# Fitting a minibinder to the surface of HPr

The surface we are looking at was a compact patch where a leucine, an isoleucine and a pair of methionines lay exposed along a short helix. Around them ran loops offering backbone groups and a few polar side chains. It belonged to an HPr family phosphocarrier protein from the Bacteroidota/Chlorobiota group, and it was covered by a helical minibinder of 65 residues.

The target sequence was: MITKKVTVRMKAGLHARPSSMLVKTASGFVSDFMIELQGYRINGKSILGIMMLAAECGTELQLMMDGPDEHEAMDAVVRLFAANFSEEGEAQERGEERGDEKGDDHGDEKGDDHG

The binder began as: SLKEEFYDRLLYQFKKLKKKDEKKYKEMRKKVEKFHEKHGDNPTDEEIRDFMKEMDELFDKLMAQ

Co-folded model of the target and the binder:
Amino acid sequence: MITKKVTVRMKAGLHARPSSMLVKTASGFVSDFMIELQGYRINGKSILGIMMLAAECGTELQLMMDGPDEHEAMDAVVRLFAANFSEEGEAQERGEERGDEKGDDHGDEKGDDHG
Amino acid sequence: SLKEEFYDRLLYQFKKLKKKDEKKYKEMRKKVEKFHEKHGDNPTDEEIRDFMKEMDELFDKLMAQ
């Protein structure tokens, strides 16, 4: 089992879009993934668990990975947090490249987003 | 999208209850855990709508206490 701390940097917190990306990424690994905040521990592979965490911008989370691929799983998730869950390159069905100025994360009907 | 609205509404409700009362937060948490146990990651749109209604009513009740 390994642990690491990360900080939520999205202004809206761990809302639906970044949480879905996190679950999708973590679910590609065999290791158990738990997130702890203020004594609450939730299953990080459950989108509903992440919503119950109610993590706001600026919140520090403790990530816990336990399994045969725990290092790879941790690296992938930490990378999501480090990139602030921005979609870049060929990630999804398009929308835009990561650009320095892109970024239009209105989210509503813009469809894709930017970070 | 209905799923995004559902998750973001739950997030709002959990943020409010977590700051107000730990017992109420845990009560809502139990409801969400049961929903997840029953439906997993693939609830139908109707199941989501019914649950959202249930959670909205529960949230209002807990916040009024």

Every structure and every effect on binding here came from computation, and none was measured in an experiment. Each mutant was compared with the parent sequence, meaning the best design up to that point, and all mutations were in the binder.

## D8->I + V32->I

Let us begin with a mutation in each of two helices. D8, in helix 1, lay against target A16 and hydrogen-bonded to its backbone, while V32, in helix 2, touched target L48 and M52. Making both isoleucine brought a large predicted loss of binding. The mutant could not be placed reliably on the target, and this pair alone could not tell us which mutation mattered.

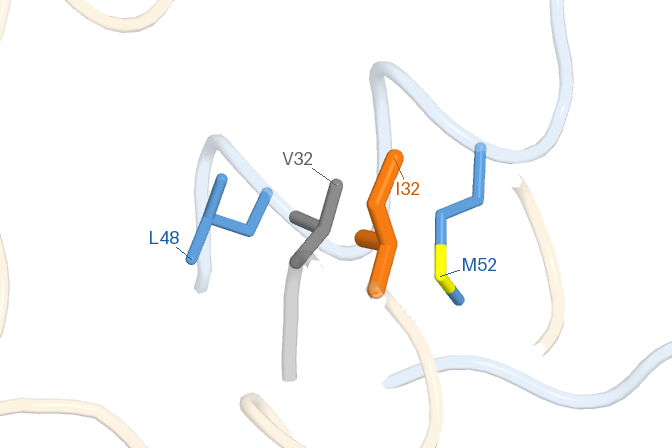
V32->I beside target L48 and M52, with the old side chain gray, the new one orange and target residues blue. Here and below, any dashes link polar atoms that lie close in one sampled model; some don't hold up in repeat predictions, and the text doesn't count them.

## E33->K

This mutation reversed the charge of E33, which rested on target M52 from helix 2. It was predicted to impair binding. No dependable bound arrangement emerged, and since the glutamate had no salt bridge to the target, its contacts did not explain the loss.

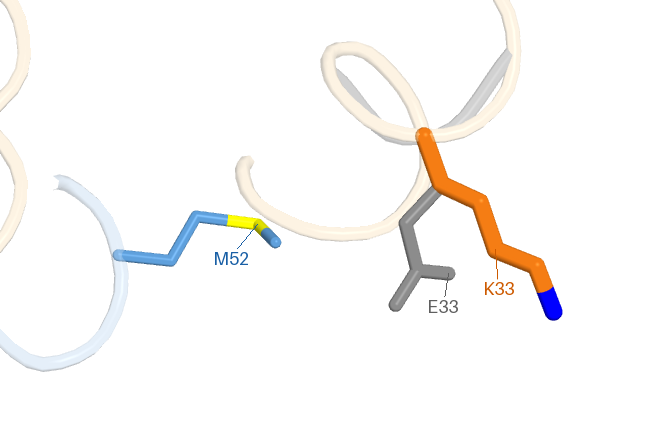
E33->K near target M52, with the mutant laid onto the parent's pose.

## D8->I

Here isoleucine replaced only D8, the partner of the target's A16 backbone. The predicted loss was large, so this mutation needed no help from V32->I to do harm. The mutant's position was uncertain, but an isoleucine side chain cannot hydrogen-bond, and the binder probably missed that polar anchor.

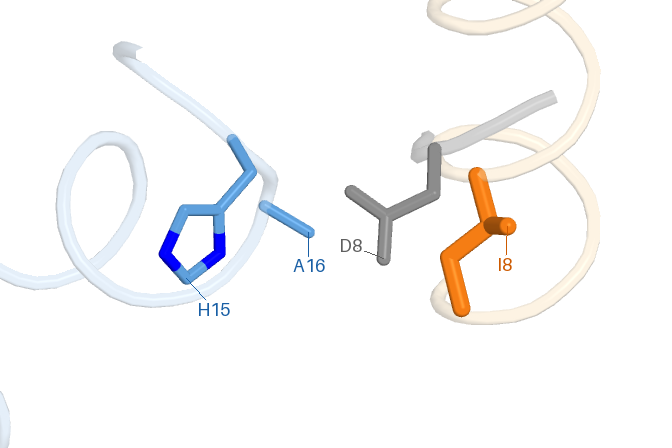
D8->I with target H15 and A16.

## E22->P

Proline was then put in place of E22, a helix 2 residue that hydrogen-bonded to target Y40. A predicted loss followed, with no well-defined complex. Proline lacks both the carboxylate and a backbone NH, so a disturbed helix was as plausible a cause as the missing bond.

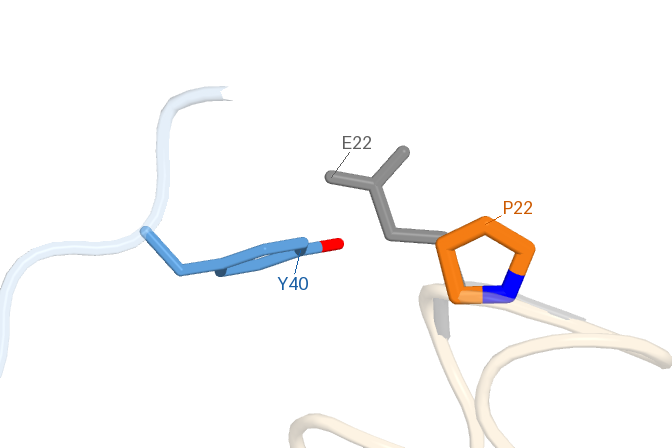
E22->P near target Y40, with the mutant overlaid on the parent's pose.

## H36->R

Farther along helix 2, H36 leaned on target L48 and was changed to arginine. This gave a large predicted gain, and the mutant became the parent sequence. R36 still touched L48, while binder K18 gained a hydrogen bond to target Q38 and binder D41 settled against target S46. A longer, positively charged side chain may have let the whole binder seat better, although the contact at position 36 did not itself explain the gain.

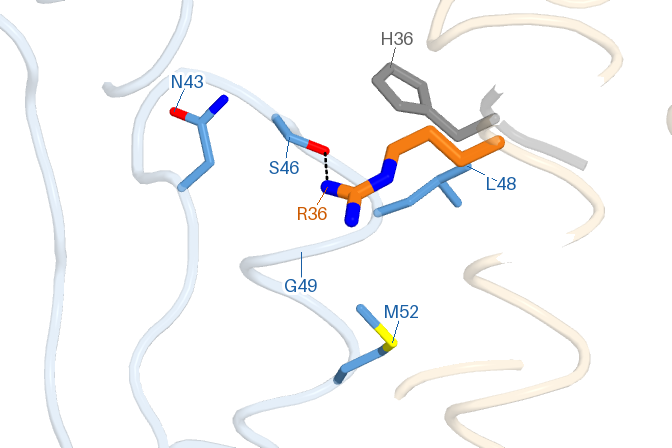
H36->R among target N43, S46, L48, G49 and M52.

## K18->I

K18 now reached from helix 1 to hydrogen-bond with target Q38 and the backbone of target L53. Isoleucine in its place was predicted to impair binding severely. The model gave no trustworthy placement, but a short, branched hydrocarbon presumably could not stand in for lysine's reach and polar tip.

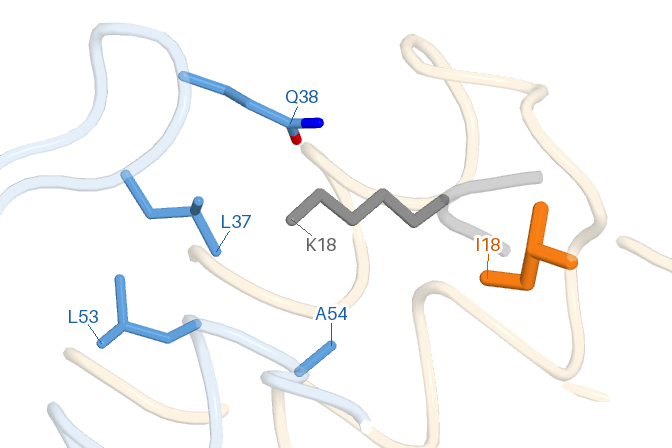
K18->I near target L37, Q38, L53 and A54, with the mutant laid onto the parent's pose.

## F14->S

What about F14, whose ring lay on target M51 and M52? Changing it to serine produced a large predicted loss. S14 only grazed target M51 and A54, and binder E4, K18 and E33 lost their respective contacts with target A16, Q38 and M52. Methionines pack well against aromatic rings, and the small polar replacement probably left a hollow.

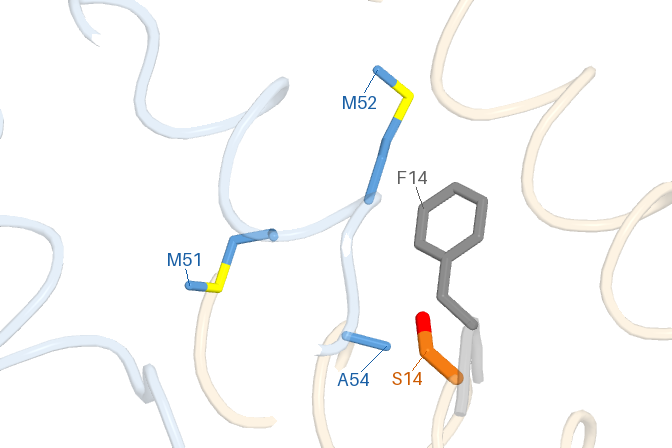
F14->S with target M51, M52 and A54.

## E4->Q + R29->W

This mutant neutralized E4, which touched target A16, and put tryptophan at R29, which lay across target Y40 and M52. Together they were predicted to impair binding. Q4 only brushed target A16 and R17. W29 kept arginine's partners and added target I42, but binder V32 came away from target L48. The bulky ring may have shifted helix 2, though neither mutation was tested alone.

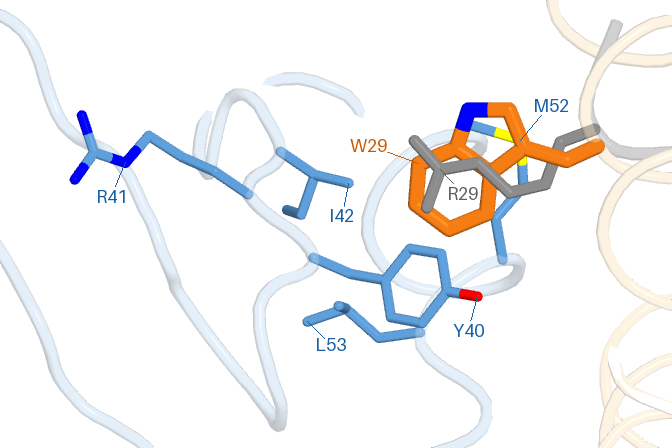
R29->W among target Y40, R41, I42, M52 and L53.

## R29->L

The same arginine, over target Y40 and M52, was next exchanged for leucine. The result was a large predicted loss, and the binding geometry was left unresolved. Hydrophobicity was apparently not enough here; arginine's length or charge may have mattered.

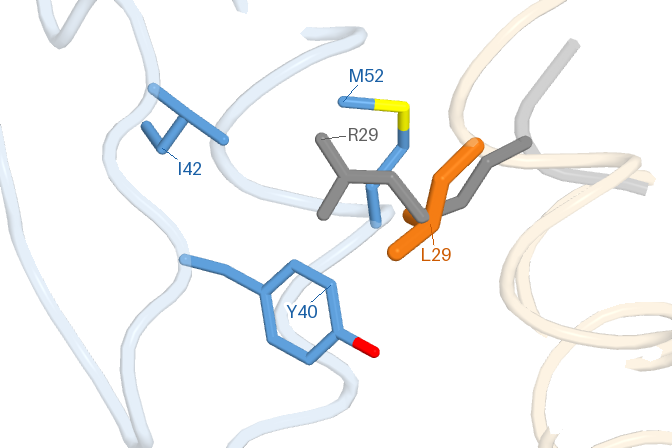
R29->L with target Y40, I42 and M52.

## Y7->L

In helix 1, Y7 spanned target A16, I47, L48 and M51. With leucine there, the prediction was a loss. L7 kept the other partners but fell short of L48, and binder E4 left target A16. The broad ring seemed better able to cover this hydrophobic stretch.

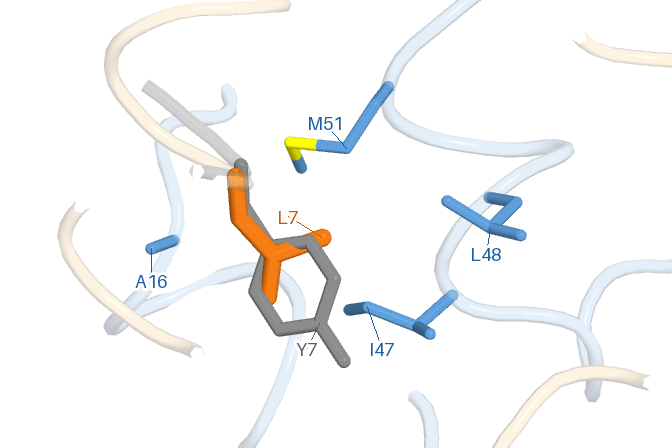
Y7->L against target A16, I47, L48 and M51.

## L11->Y

One helical turn along, L11 touched target H15 and A54. Tyrosine was predicted to improve binding, and it joined R36 in the parent sequence.

Y11 retained those neighbors, added target G13 and L14, and hydrogen-bonded to the backbones of target A12 and A55. Binder D8 also gained a bond to target H15. In exchange, binder E4 left target A16, and binder K15 and K18 lost their bonds to target A12 and Q38, respectively. The likely advantage was a ring that filled the space between two target loops while its hydroxyl linked their backbones.

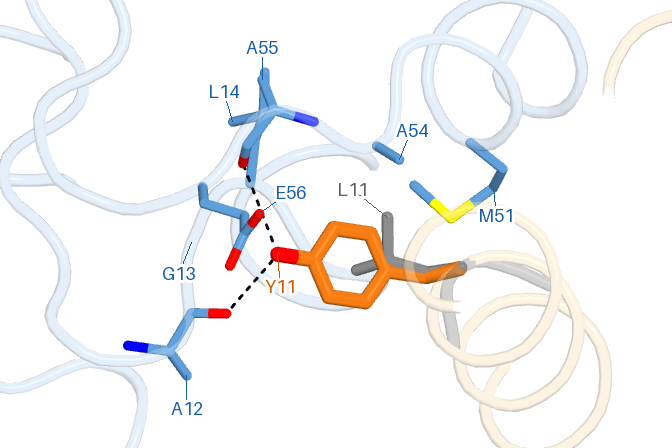
L11->Y among target A12, G13, L14, A54 and A55, with the old binder laid onto the new pose.

## D41->M

D41, in a binder loop, now both touched and hydrogen-bonded to target S46. Substituting methionine led to a predicted loss. M41 found no lasting contact with the target, which suggested that the serine was better matched by a short hydrogen-bond acceptor than by a greasy chain.

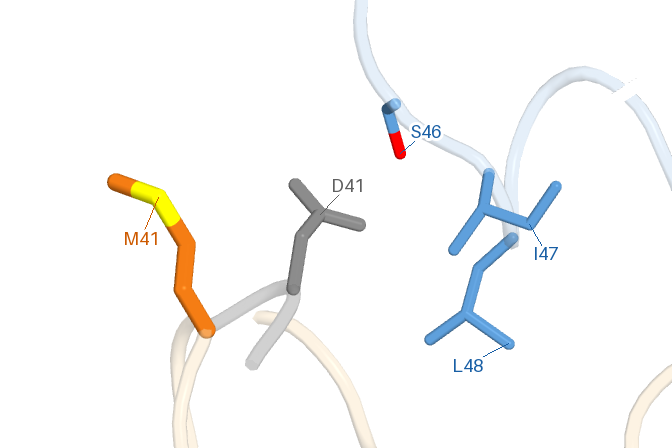
D41->M near target S46, I47 and L48.

## Y11->A

Alanine then replaced Y11, which bridged the target loops carrying A12 and A55. Binding was predicted to be greatly impaired. Binder A11 made only glancing contact with target M51, binder D8 lost its bond to target H15, and binder Y25 parted from target Y40. A methyl group presumably left the space between the loops empty.

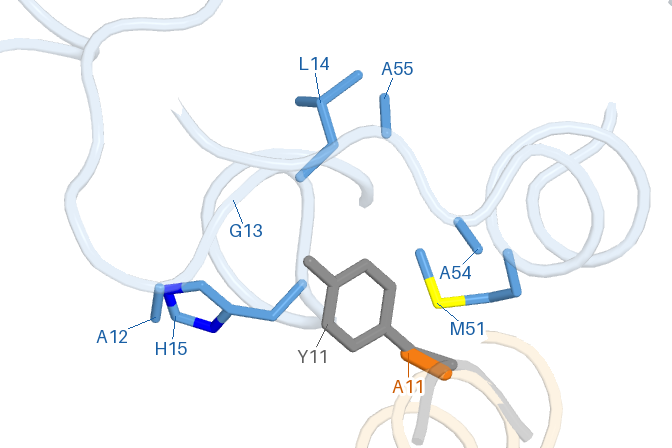
Y11->A with target A12, G13, L14, H15, M51, A54 and A55.

## Y11->A + F14->L

The same mutation of the loop-bridging tyrosine was paired with leucine at F14, which sat on target M52. This mutant showed a large predicted loss. Binder L14 stayed on M52, but binder A11 hardly reached target M51. Binder D41 gained contacts with target I47 and L48, while binder D8 lost its bond to target H15 and binder V32 left L48. Removing the tyrosine could have accounted for the outcome, so the leucine's effect remained unclear.

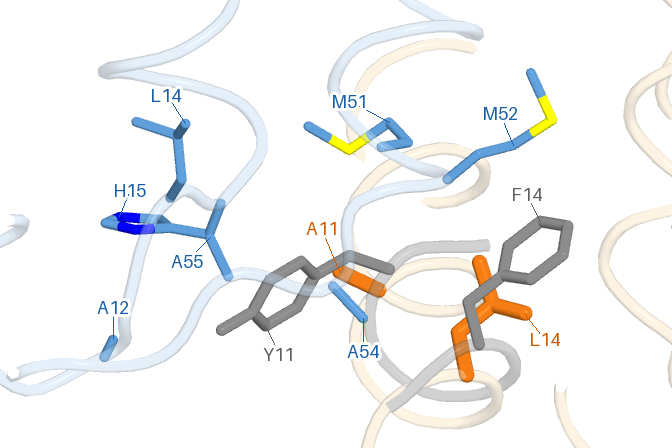
Y11->A + F14->L with target A12, L14, H15, M51, M52, A54 and A55.

## Y11->R + Y25->Q

Now arginine took Y11's place between the target loops, and glutamine replaced Y25, which touched target Y40 and bonded to the target's M52 backbone. The pair was predicted to impair binding.

R11 was well connected, bonding to the backbones of target A12, L14 and A55. Q25, however, had no persistent partner, and binder D8, K19 and E22 lost their respective polar links to target H15, E56 and Y40. Losing Y25 may have outweighed what arginine offered, but the two effects could not be separated.

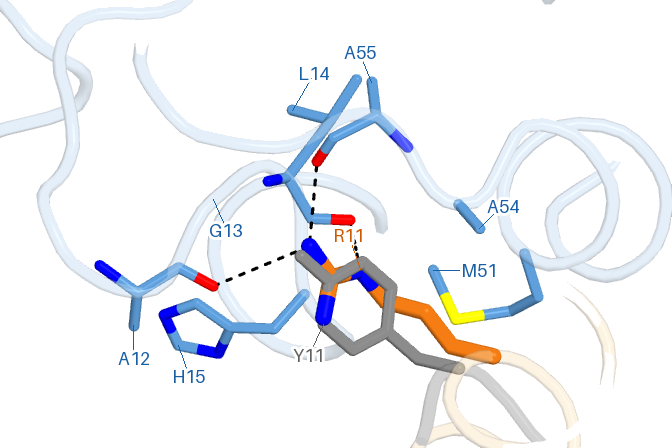
Y11->R among target A12, G13, L14, H15, M51, A54 and A55.

## L10->Y + R29->M

L10, which only skimmed target L48 and M51, became tyrosine, and R29, on target Y40 and M52, became methionine. A large predicted loss resulted. Y10 met M51, and M29 kept arginine's partners. Binder F6 gained target M51, but binder Y7 traded target L48 for target L14 and H15, and binder D8 and R36 lost their bonds to target H15 and S46, respectively. Crowding by the new ring, removal of the arginine, or both could have been responsible.

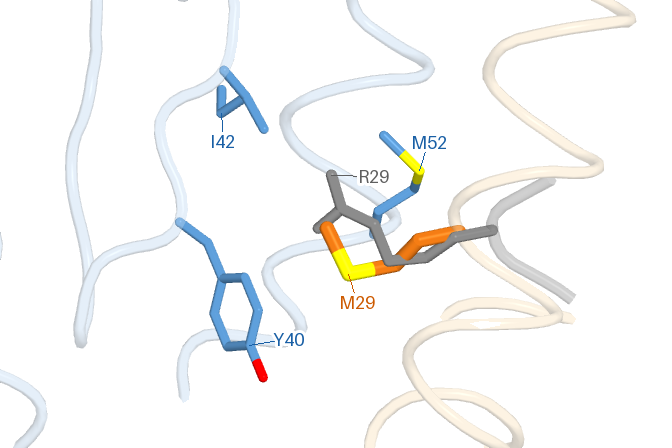
R29->M with target Y40, I42 and M52.

## Y11->Q + V32->F

Glutamine was tried at Y11, between the target loops, along with phenylalanine at V32, over target L48 and M52. The combination was predicted to impair binding sharply, and no convincing complex was found. Glutamine may have filled the gap poorly, or phenylalanine may have been too big for valine's space.

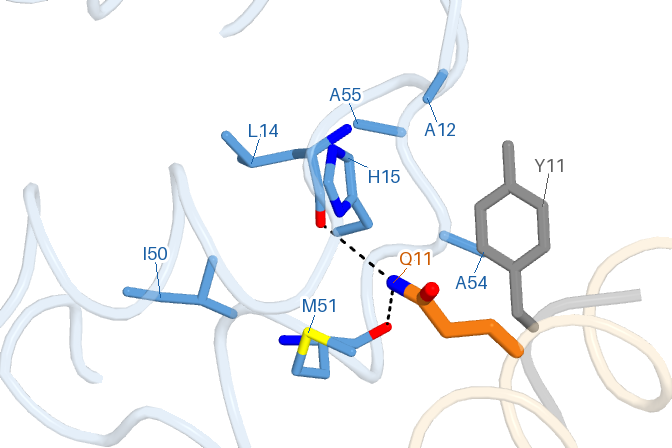
Y11->Q with target A12, L14, H15, I50, M51, A54 and A55.

## F6->E + R36->K

F6 and R36 both touched target L48, and R36 also hydrogen-bonded to target S46 in this parent. Changing them to glutamate and lysine gave a predicted gain, and both mutations were kept.

K36 stayed on L48 without the S46 bond, and E6 made no stable contact with the target. Binder L10 closed onto target M51, while binder E22 and Y25 lost their contacts with target Y40. Removing the ring may have let helix 1 settle differently, but the contacts gave no clear explanation, and neither mutation could take the credit alone.

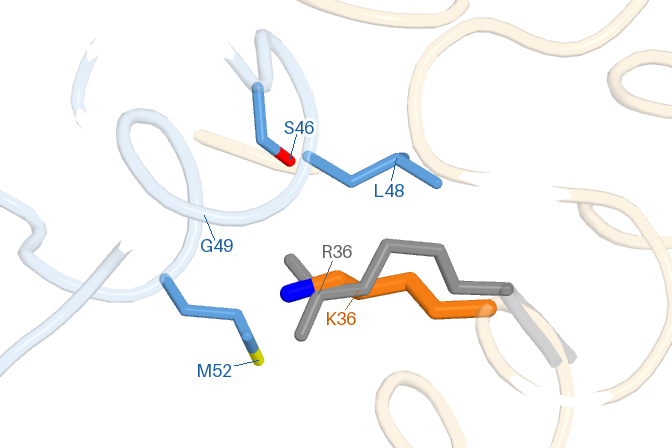
R36->K beside target S46, L48, G49 and M52.

## F6->E + L11->Y + H36->K

That mutant was the best design overall. It carried these three changes from the start, with position 36 reached by way of arginine, and it showed a large predicted gain over the starting binder with a confidently modelled interface.

Its sequence was: SLKEEEYDRLYYQFKKLKKKDEKKYKEMRKKVEKFKEKHGDNPTDEEIRDFMKEMDELFDKLMAQ

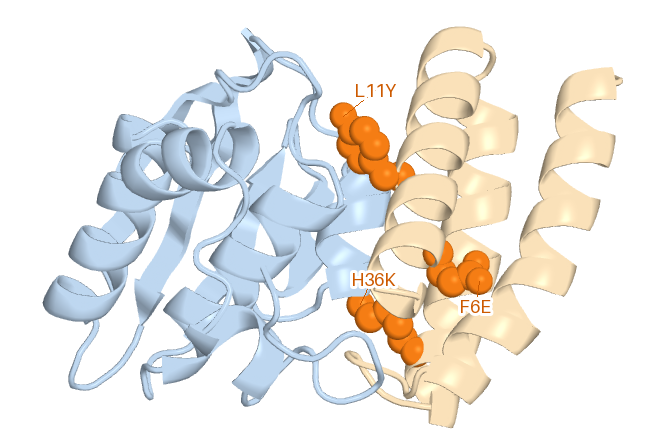
The whole final complex, with the target pale blue, the binder pale orange and the side chains that differ from the start as orange spheres.

So what did this target want? Over its hydrophobic center of I47, L48, M51 and M52, the predictions favored aromatic rings at binder positions 7 and 14, accompanied in the final model by L10, V32, F35 and P43. At binder position 11 they favored tyrosine, which combined bulk with hydrogen bonds to the target's A12 and A55 backbones.

Around that center, they favored polar binder residues: aspartate at 8 for target H15 and A16, aspartate at 41 for target S46, and lysine at 18 for the target's L53 backbone. Long, positive side chains fared best at 29, where arginine lay over target Y40 and M52, and at 36, where arginine or lysine lay on target L48.

The predictions argued against shrinking the rings at binder positions 7, 11 and 14, putting proline at 22, reversing the charge at 33, or placing hydrophobic residues at 8, 18, 29 and 41. They also showed that a side chain could gain contacts in a mutant that fared worse overall, so each mutation had to be judged across the whole interface.